# Designing a nanobody against small nuclear ribonucleoprotein E

The target is small nuclear ribonucleoprotein E from Eumalacostraca, a subunit of the spliceosomal Sm ring.

Target sequence: MSYAGKPKVQKVMVQPINLIFRYLQSRARVQVWLYENQNLRIEGHIIGFDEYMNVMLDQAEEVHMKKGTRKTVGRILLKGDNITLIQNSNPEIDVSGGL

Its site spans a helix (I17, N18, F21, Q25), strands (I47 to D50, M56, L77) and loops (E51, Y52, R75).

Starting nanobody, numbered sequentially along the chain: QVQLVESGGGLVQAGGSLKVSCAASGRTKSNVIRAWFRQAPGKEREFVSGITESGKADYADSVKGRFTISRDNTKNTVSLQMDSLKPEDTAVYYCAAIEIDDDDESTFSVKMYWGQGTQVTVSS

This is the structural model for those sequences.
């Protein structure tokens, strides 16, 4: 399953390779914010990515922010154009810089 | 599939320089990210540097300003120039490649490739 949106500008991240590999290696559970959808976030652990910030997540969940509910969706691909921001789900252990 | 082979490791004195290289054979996608990792004795393998096919580079904080990653697309080779080496840089250096493979358009899979490693030893 993949989530699609309509962003027209490819995002530029400071140190995106270093940060994404750190999350991948540590198996950190990340929360991914979606372009133009403030009610839905995707959580999971990163198992792969590419130059365009397409990200494969495993054990992923939809997080419905207003209802406070979660839906397991398993392994999914998030297209880089739909990603606003990736952050550690445990903000008390922040080992990365912001965007 | 893809095979990665490192070369250029060796023994060097602290403050010295060394260049390691990684040749890739086989087919890679144009969206691949090439990277260097290292593993020191008793430690987990850690990210050192990465580079996109378009040439965008990134570095771990511990090597920033001392190491330079580069690529030669005609030889499909990625290199890591290591300057101002310190004893704590001693490790086995592994090259890696990661991509998302969607050639069949019906499935997506992650391909992660590793080399066999090359030893870098920095003596005082």
């Amino acid at each position: 399953m993949s989530y699609a949106g309509k962003p027209k500008v490819q995002k530029v991240m400071v140190q995106p390779i270093n940060l994404i590999f750190r999350y991948l290696q540590s198996r950190a559970r990340v929360q991914v914010w979606l372009y133009e959808n403030q009610n839905l976030r995707i959580e999971g652990h990163i198992i792969g990515f590419d130059e365009y910030m397409n990200v494969m997540l495993d054990q992923a969940e939809e997080v419905h922010m207003k209802k406070g509910t979660r839906k397991t969706v398993g392994r999914i691909l998030l297209k880089g154009d739909n990603i606003t921001l990736i952050q550690n789900s445990n903000p008390e252990i922040d080992v990365s810089g912001g965007l | 599939q893809v095979q990665l082979v490192e070369s250029g490791g060796g023994l060097v004195q602290a403050g010295g320089s060394l260049k390691v290289s990684c040749a890739a054979s086989g087919r890679t996608k144009s969206n691949v990210i090439r990277a260097w990792f290292r593993q020191a004795p008793g430690k987990e393998r850690e990210f050192v540097s990465g580079i996109t096919e378009s040439g965008k580079a990134d570095y771990a904080d511990s090597v920033k300003g001392r190491f330079t990653i580069s690529r030669d697309n005609t030889k499909n080779t990625v290199s890591l120039q290591m300057d101002s080496l310190k004893p704590e840089d001693t490790a086995v250096y592994y090259c890696a490649a990661i991509e998302i493979d969607d050639d069949d358009e019906s499935t997506f899979s992650v391909k992660m490739y590793w080399g066999q490693g090359t030893q870098v030893t920095v003596s005082s």

Every structure and binding effect described here is computed, not measured. Each round alters the current lead, the best design so far.

## Round 1: I33A, S109N, V110I

I33A, S109N and V110I are predicted to destabilize the complex greatly. In the current lead, I33 in CDR1 rests against target F49, D50 and E51, a patch alanine may not reach. V110 in CDR3 meets target I47, G48 and M56. The variant has no reliable pose, so its contacts are unknown.

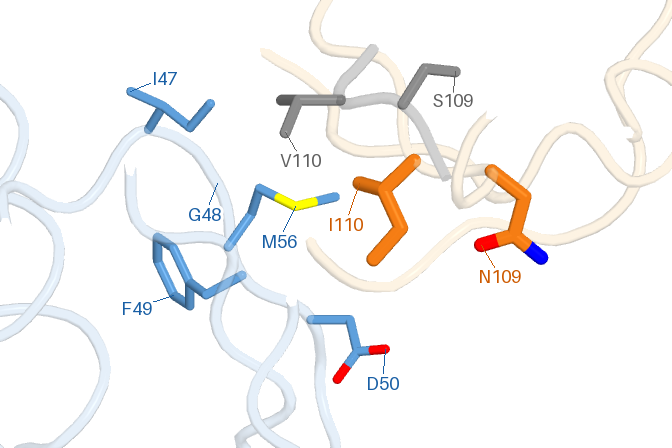
V110I and S109N overlaid on the earlier pose near target I47 and M56 (old side chains gray, new orange, target blue). These views use one predicted model apiece and draw its polar contacts as dashes; only those that persist from model to model count as bonds in the text.

## Round 2: R34M, I98L

R34M with I98L is inferior by the score. The binder's I98, in CDR3, lies against target F21, G48 and F49, while R34 has no lasting target contact. The variant cannot be placed confidently, and the contacts do not explain the loss.

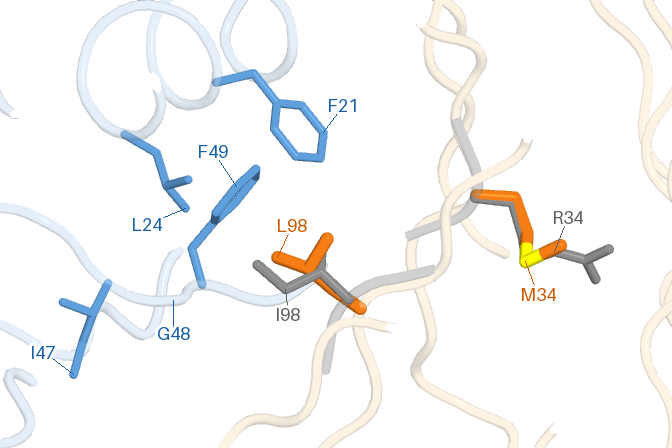
I98L and R34M overlaid on the earlier pose near target F21 and F49.

## Round 3: I33V, G50L, I100T

I33V, G50L and I100T score as far inferior, with no dependable pose. The binder's I100, in CDR3, covers a largely nonpolar target patch including F49, M56 and L77. Threonine there and valine at 33 probably both give up hydrophobic packing.

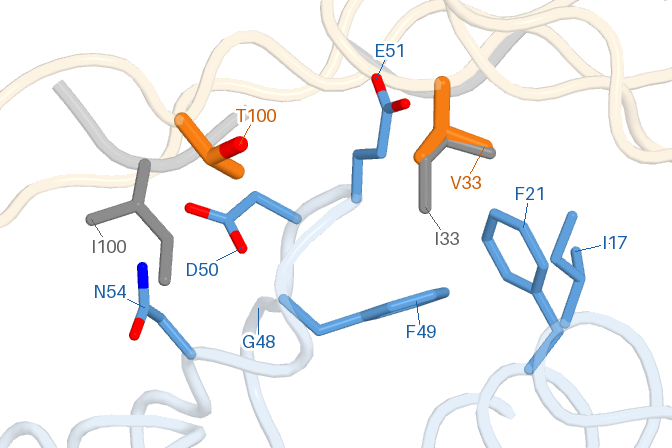
I100T and I33V overlaid on the earlier pose near target F49 and N54.

## Round 4: T52G, S54V, D58H

Strong destabilization is predicted for T52G, S54V and D58H, all in CDR2. The current lead's S54 hydrogen-bonds to target E51, and its D58 to the backbone of target I17 and N18. The new pose is uncertain, but valine lacks serine's bonding hydroxyl.

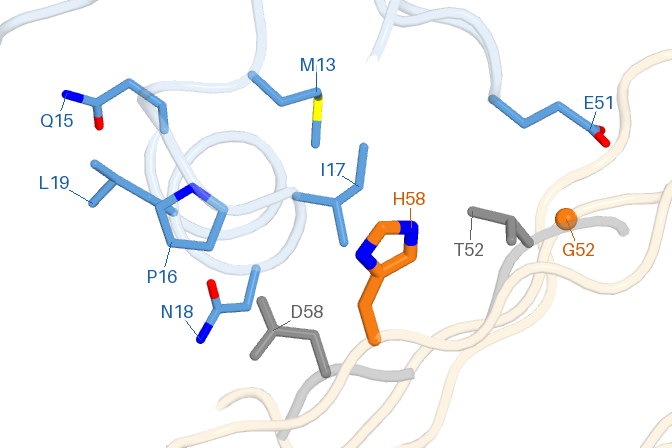
D58H and T52G beside target I17, N18 and E51.

## Round 5: A35L, T52H, D58N

A35L, T52H and D58N are far inferior by the score and yield no trustworthy pose. Leucine may crowd target F21, which the binder's A35 already touches. Asparagine keeps D58's shape but loses a charge that probably suits the target's backbone amides.

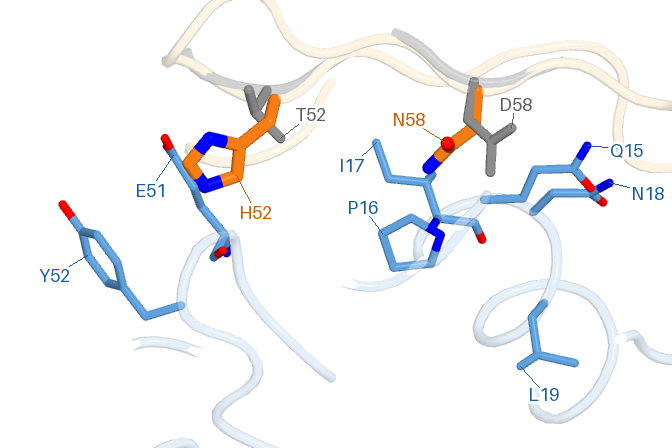
D58N and T52H overlaid on the earlier pose near target N18 and E51.

## Round 6: T52L, F108V

T52L and F108V are predicted to destabilize the complex, leaving its geometry unresolved. Leucine would put a purely nonpolar side chain beside the target's charged E51. In CDR3, valine may cover target M56 and L77 less well than phenylalanine does.

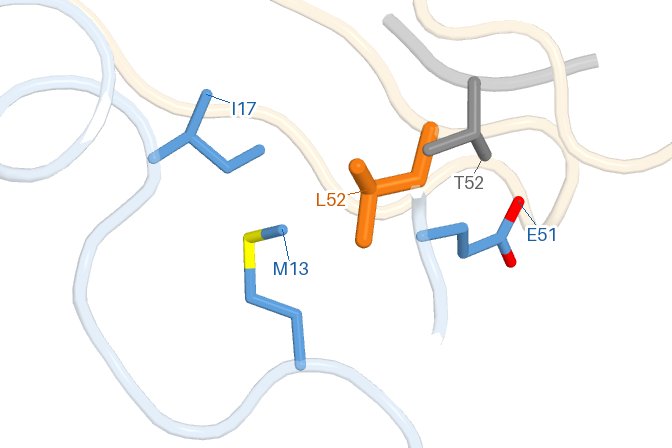
T52L beside target I17 and E51.

## Round 7: N31H, A35F

By the score, N31H with A35F is inferior. In CDR1, N31 hydrogen-bonds to target D50, and A35 fits against target F21. Histidine could upset that bond and phenylalanine that fit, though no reliable model shows either.

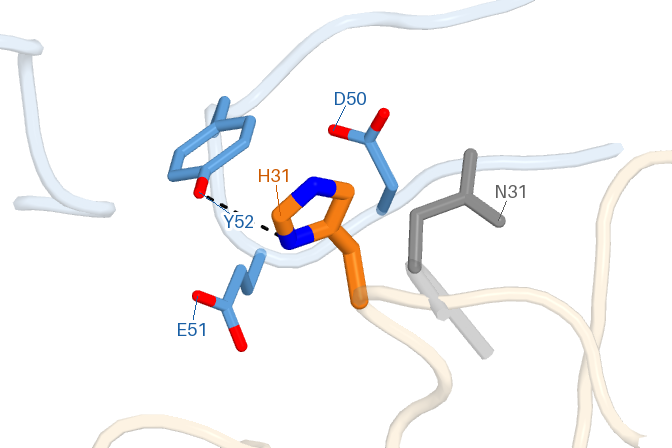
N31H beside target D50, E51 and Y52.

## Round 8: K56F, D58S

K56F and D58S are predicted to destabilize the complex severely, and no clear pose emerges. The binder's K56 only grazes target I17, so a likelier cause is that short, neutral serine cannot reproduce D58's hydrogen bonds.

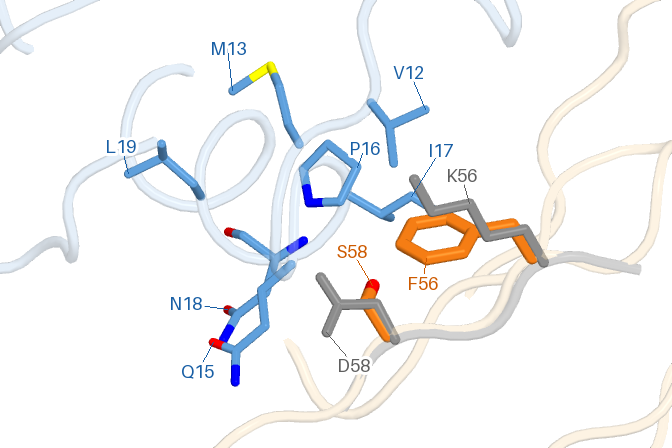
D58S and K56F overlaid on the earlier pose near target I17 and N18.

## Round 9: N31Y, V32I, V110F

N31Y, V32I and V110F give a far inferior score. Aromatic rings replace compact side chains facing target D50 (from binder position 31) and target I47 and G48 (from 110). Crowding is plausible, but the variant's placement is uncertain.

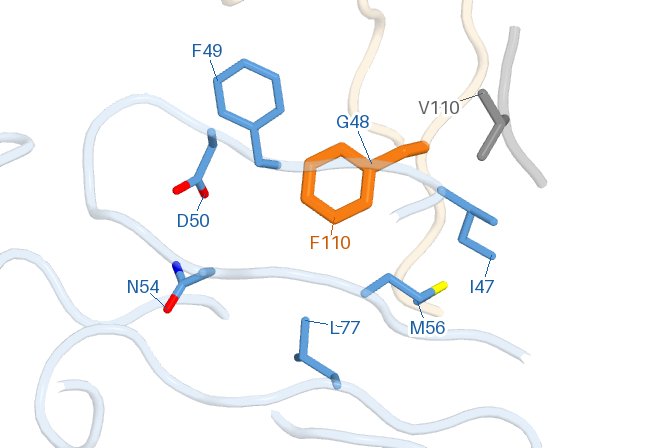
V110F beside target I47, G48 and M56.

## Round 10: V32L, D58F, F108M

V32L, D58F and F108M bring a large predicted destabilization and no credible pose. Phenylalanine cannot accept aspartate's hydrogen bonds from target I17 and N18, and methionine removes the ring lying on target M56 and L77. Either could contribute.

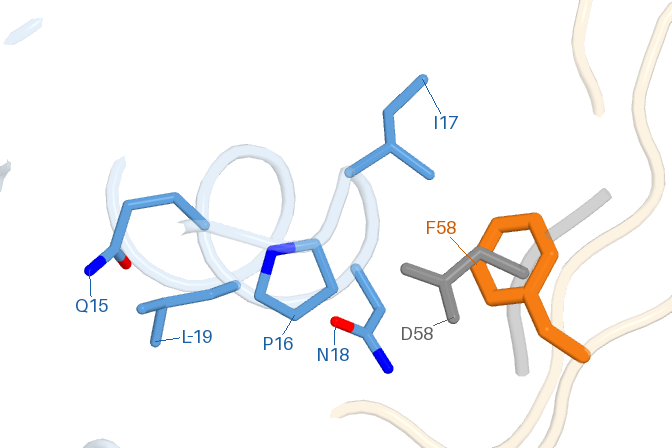
D58F beside target P16, I17 and N18.

## Round 11: G50P, K56E, F108L

G50P, K56E and F108L score as inferior, with an unsettled pose. The binder's G50 and K56 merely brush target I17. Proline might distort CDR2, and leucine offers target M56 and L77 less surface.

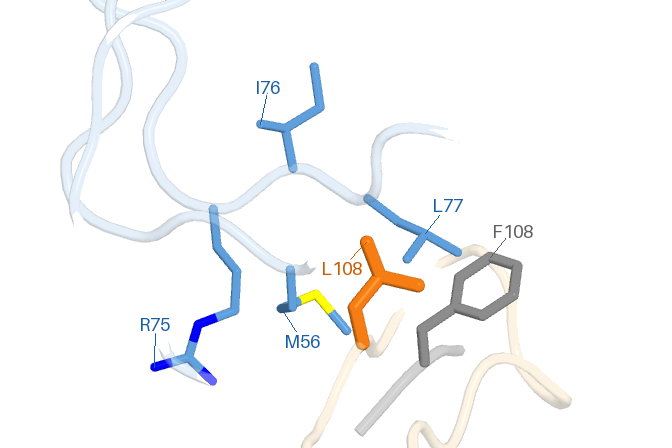
F108L beside target M56 and L77.

## Round 12: K56R, F108Y, V110S

K56R, F108Y and V110S are predicted to stabilize the complex, and all pass into the current lead. The binder's Y108 keeps a ring against target M56 and L77, adds packing with target R75 and I76, and makes a backbone hydrogen bond to R75. Its S110 trades valine's contact with target G48 and M56 for a hydrogen bond to the target's I47 backbone, suggesting that this strand suits a small polar partner. Its R56 makes only glancing contacts.

Elsewhere, binder D102 now meets target L77, and binder M112 meets target F21. Binder N31 loses its hydrogen bond to target D50, and I100 leaves target V55. No one substitution can be credited.

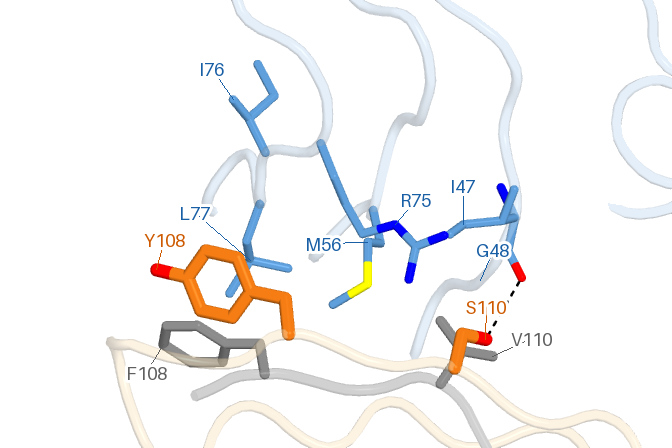
F108Y and V110S beside target I47, M56, R75 and L77.

## Round 13: R56N, I98N, S109Q

R56N, I98N and S109Q are inferior to the current lead by the score. The binder's N98 still touches target F21 and gains a hydrogen bond to the target's F49 backbone, but loses isoleucine's packing against target G48 and F49. Binder positions 56 and 109 stay peripheral, so lost nonpolar contact may outweigh the new bond.

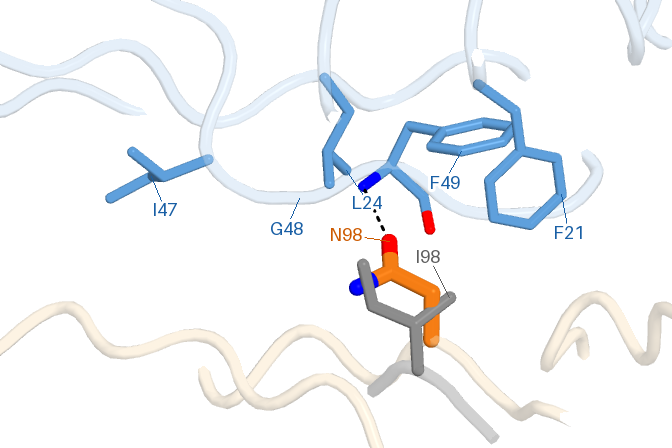
I98N beside target F21, G48 and F49.

## Round 14: N31Y, I33W, D58F

N31Y, I33W and D58F are predicted to destabilize the complex sharply, and the variant cannot be reliably positioned. Tryptophan may overfill the space by target F21 and F49, while phenylalanine forfeits the side-chain hydrogen bonds to the target helix.

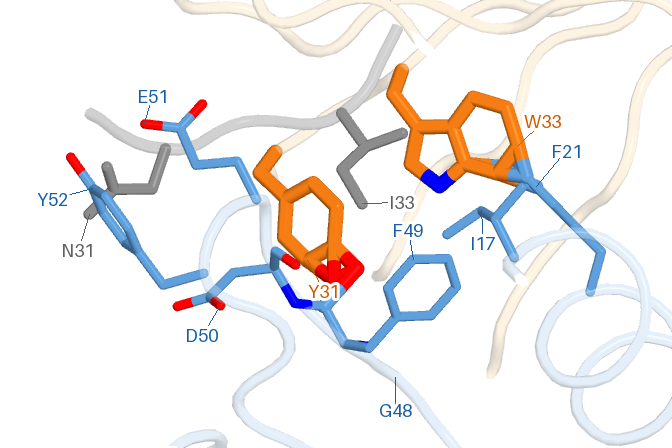
I33W and N31Y beside target F21, F49 and D50.

## Round 15: I33R, D58L, M112L

The score rates I33R, D58L and M112L far inferior, with no firm pose. The current lead's I33 and M112 both touch target F21. Arginine would bring charge into that nonpolar contact, and leucine cannot hydrogen-bond as the binder's D58 does.

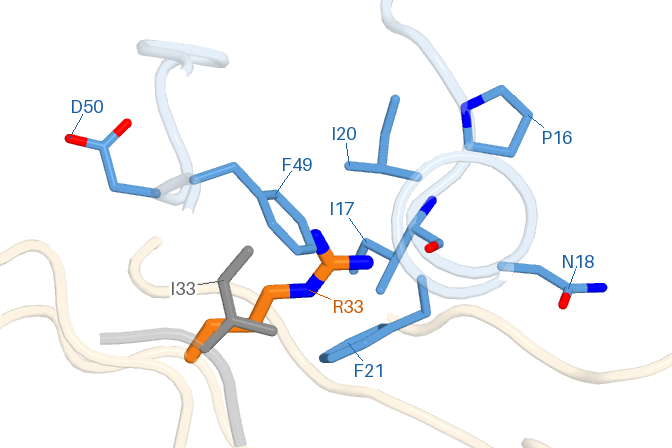
I33R overlaid on the earlier pose near target F21 and F49.

## Round 16: G50F, Y108F, S109E

Major destabilization is predicted for G50F, Y108F and S109E, and the new contacts are unclear. The starting nanobody already accommodates F108, so suspicion falls more on added bulk near target I17 or added charge near target M56.

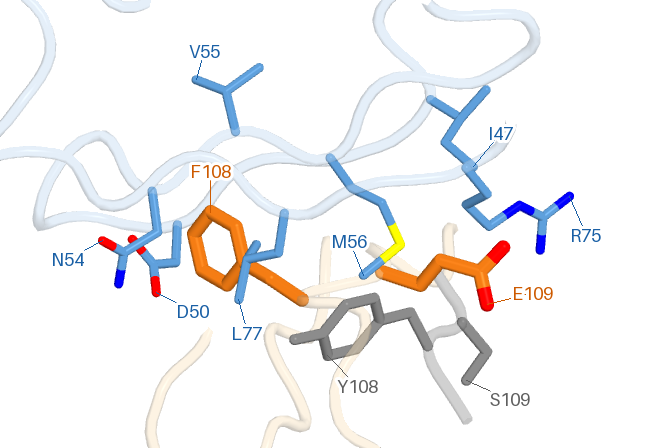
Y108F and S109E overlaid on the earlier pose near target M56 and R75.

## Round 17: I51F, D58V

I51F with D58V is far inferior by the score and lacks a convincing pose. The binder's I51 hardly reaches the target, so a ring there may disturb CDR2 itself. Valine removes the carboxylate that engages target I17 and N18.

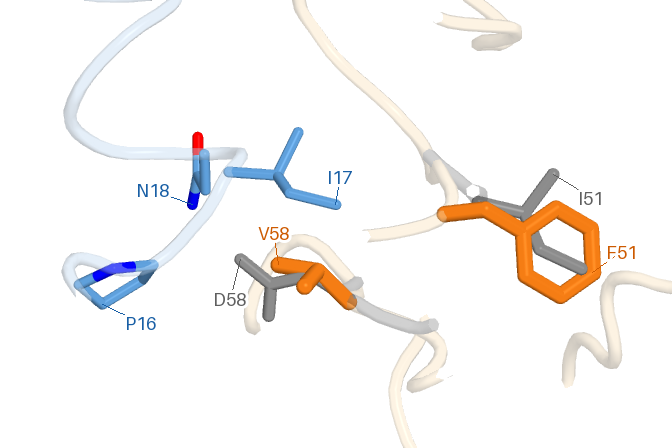
D58V and I51F overlaid on the earlier pose near target I17 and N18.

## Round 18: I33N, S109G

I33N and S109G are predicted to destabilize the complex heavily. Without a dependable pose, the inference is that polar asparagine suits target F21 and F49 poorly, or that glycine loosens CDR3.

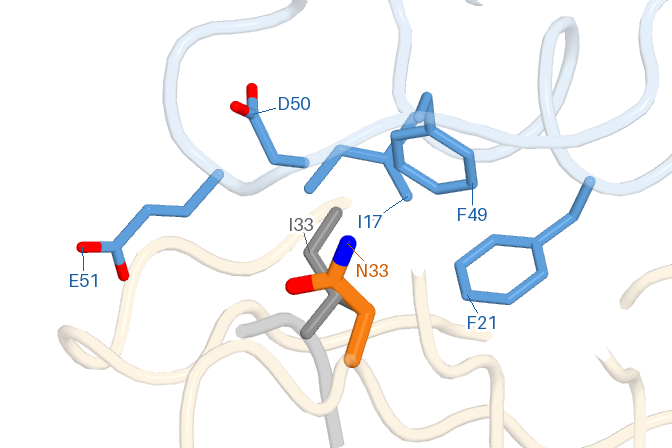
I33N beside target F21, F49 and D50.

## Round 19: N31R, I98L

N31R with I98L is far superior by the score and becomes the current lead. The binder's R31 forms a salt bridge with target D50, keeping asparagine's packing against target D50 and Y52 and the backbone hydrogen bond with target E51. Its L98 touches target F21, G48 and F49, as isoleucine does. The salt bridge is the likelier source of the gain, although neither substitution is tested alone.

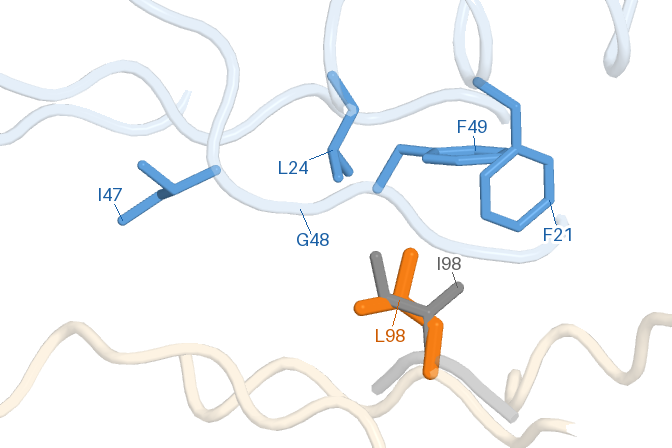
I98L beside target F21, G48 and F49.

## The design with N31R, K56R, I98L, F108Y and V110S

The best design combines rounds 12 and 19. It is far superior to the start by the score, and its interface is predicted with moderate confidence.

Final sequence: QVQLVESGGGLVQAGGSLKVSCAASGRTKSRVIRAWFRQAPGKEREFVSGITESGRADYADSVKGRFTISRDNTKNTVSLQMDSLKPEDTAVYYCAALEIDDDDESTYSSKMYWGQGTQVTVSS

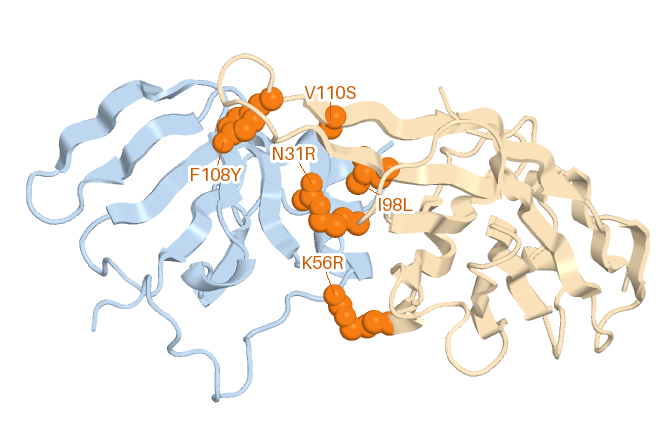
The final complex, with the target pale blue, the binder pale orange and side chains changed from the start as orange spheres.

The predictions favor a hydrophobic center, with medium-sized aliphatic side chains at binder positions 33, 98 and 100 covering the target's F21, G48 and F49. The binder's A35, M112 and framework F37 and F47 also surround target F21.

Around that center, they favor matched polar partners: arginine at 31 for target D50, aspartate at 58 for the backbone of target I17 and N18, and serine at 110 for the backbone of target I47. Binder S54 and R56 hydrogen-bond to target E51, and an aromatic residue at 108, here tyrosine, covers target M56 and L77.

Above all, they argue against replacing the binder's D58 or I33, since every variant doing so scores far lower, though always alongside other substitutions. More tentatively, they disfavor bulk at binder positions 35, 50 and 110, and polar side chains at 98 and 100.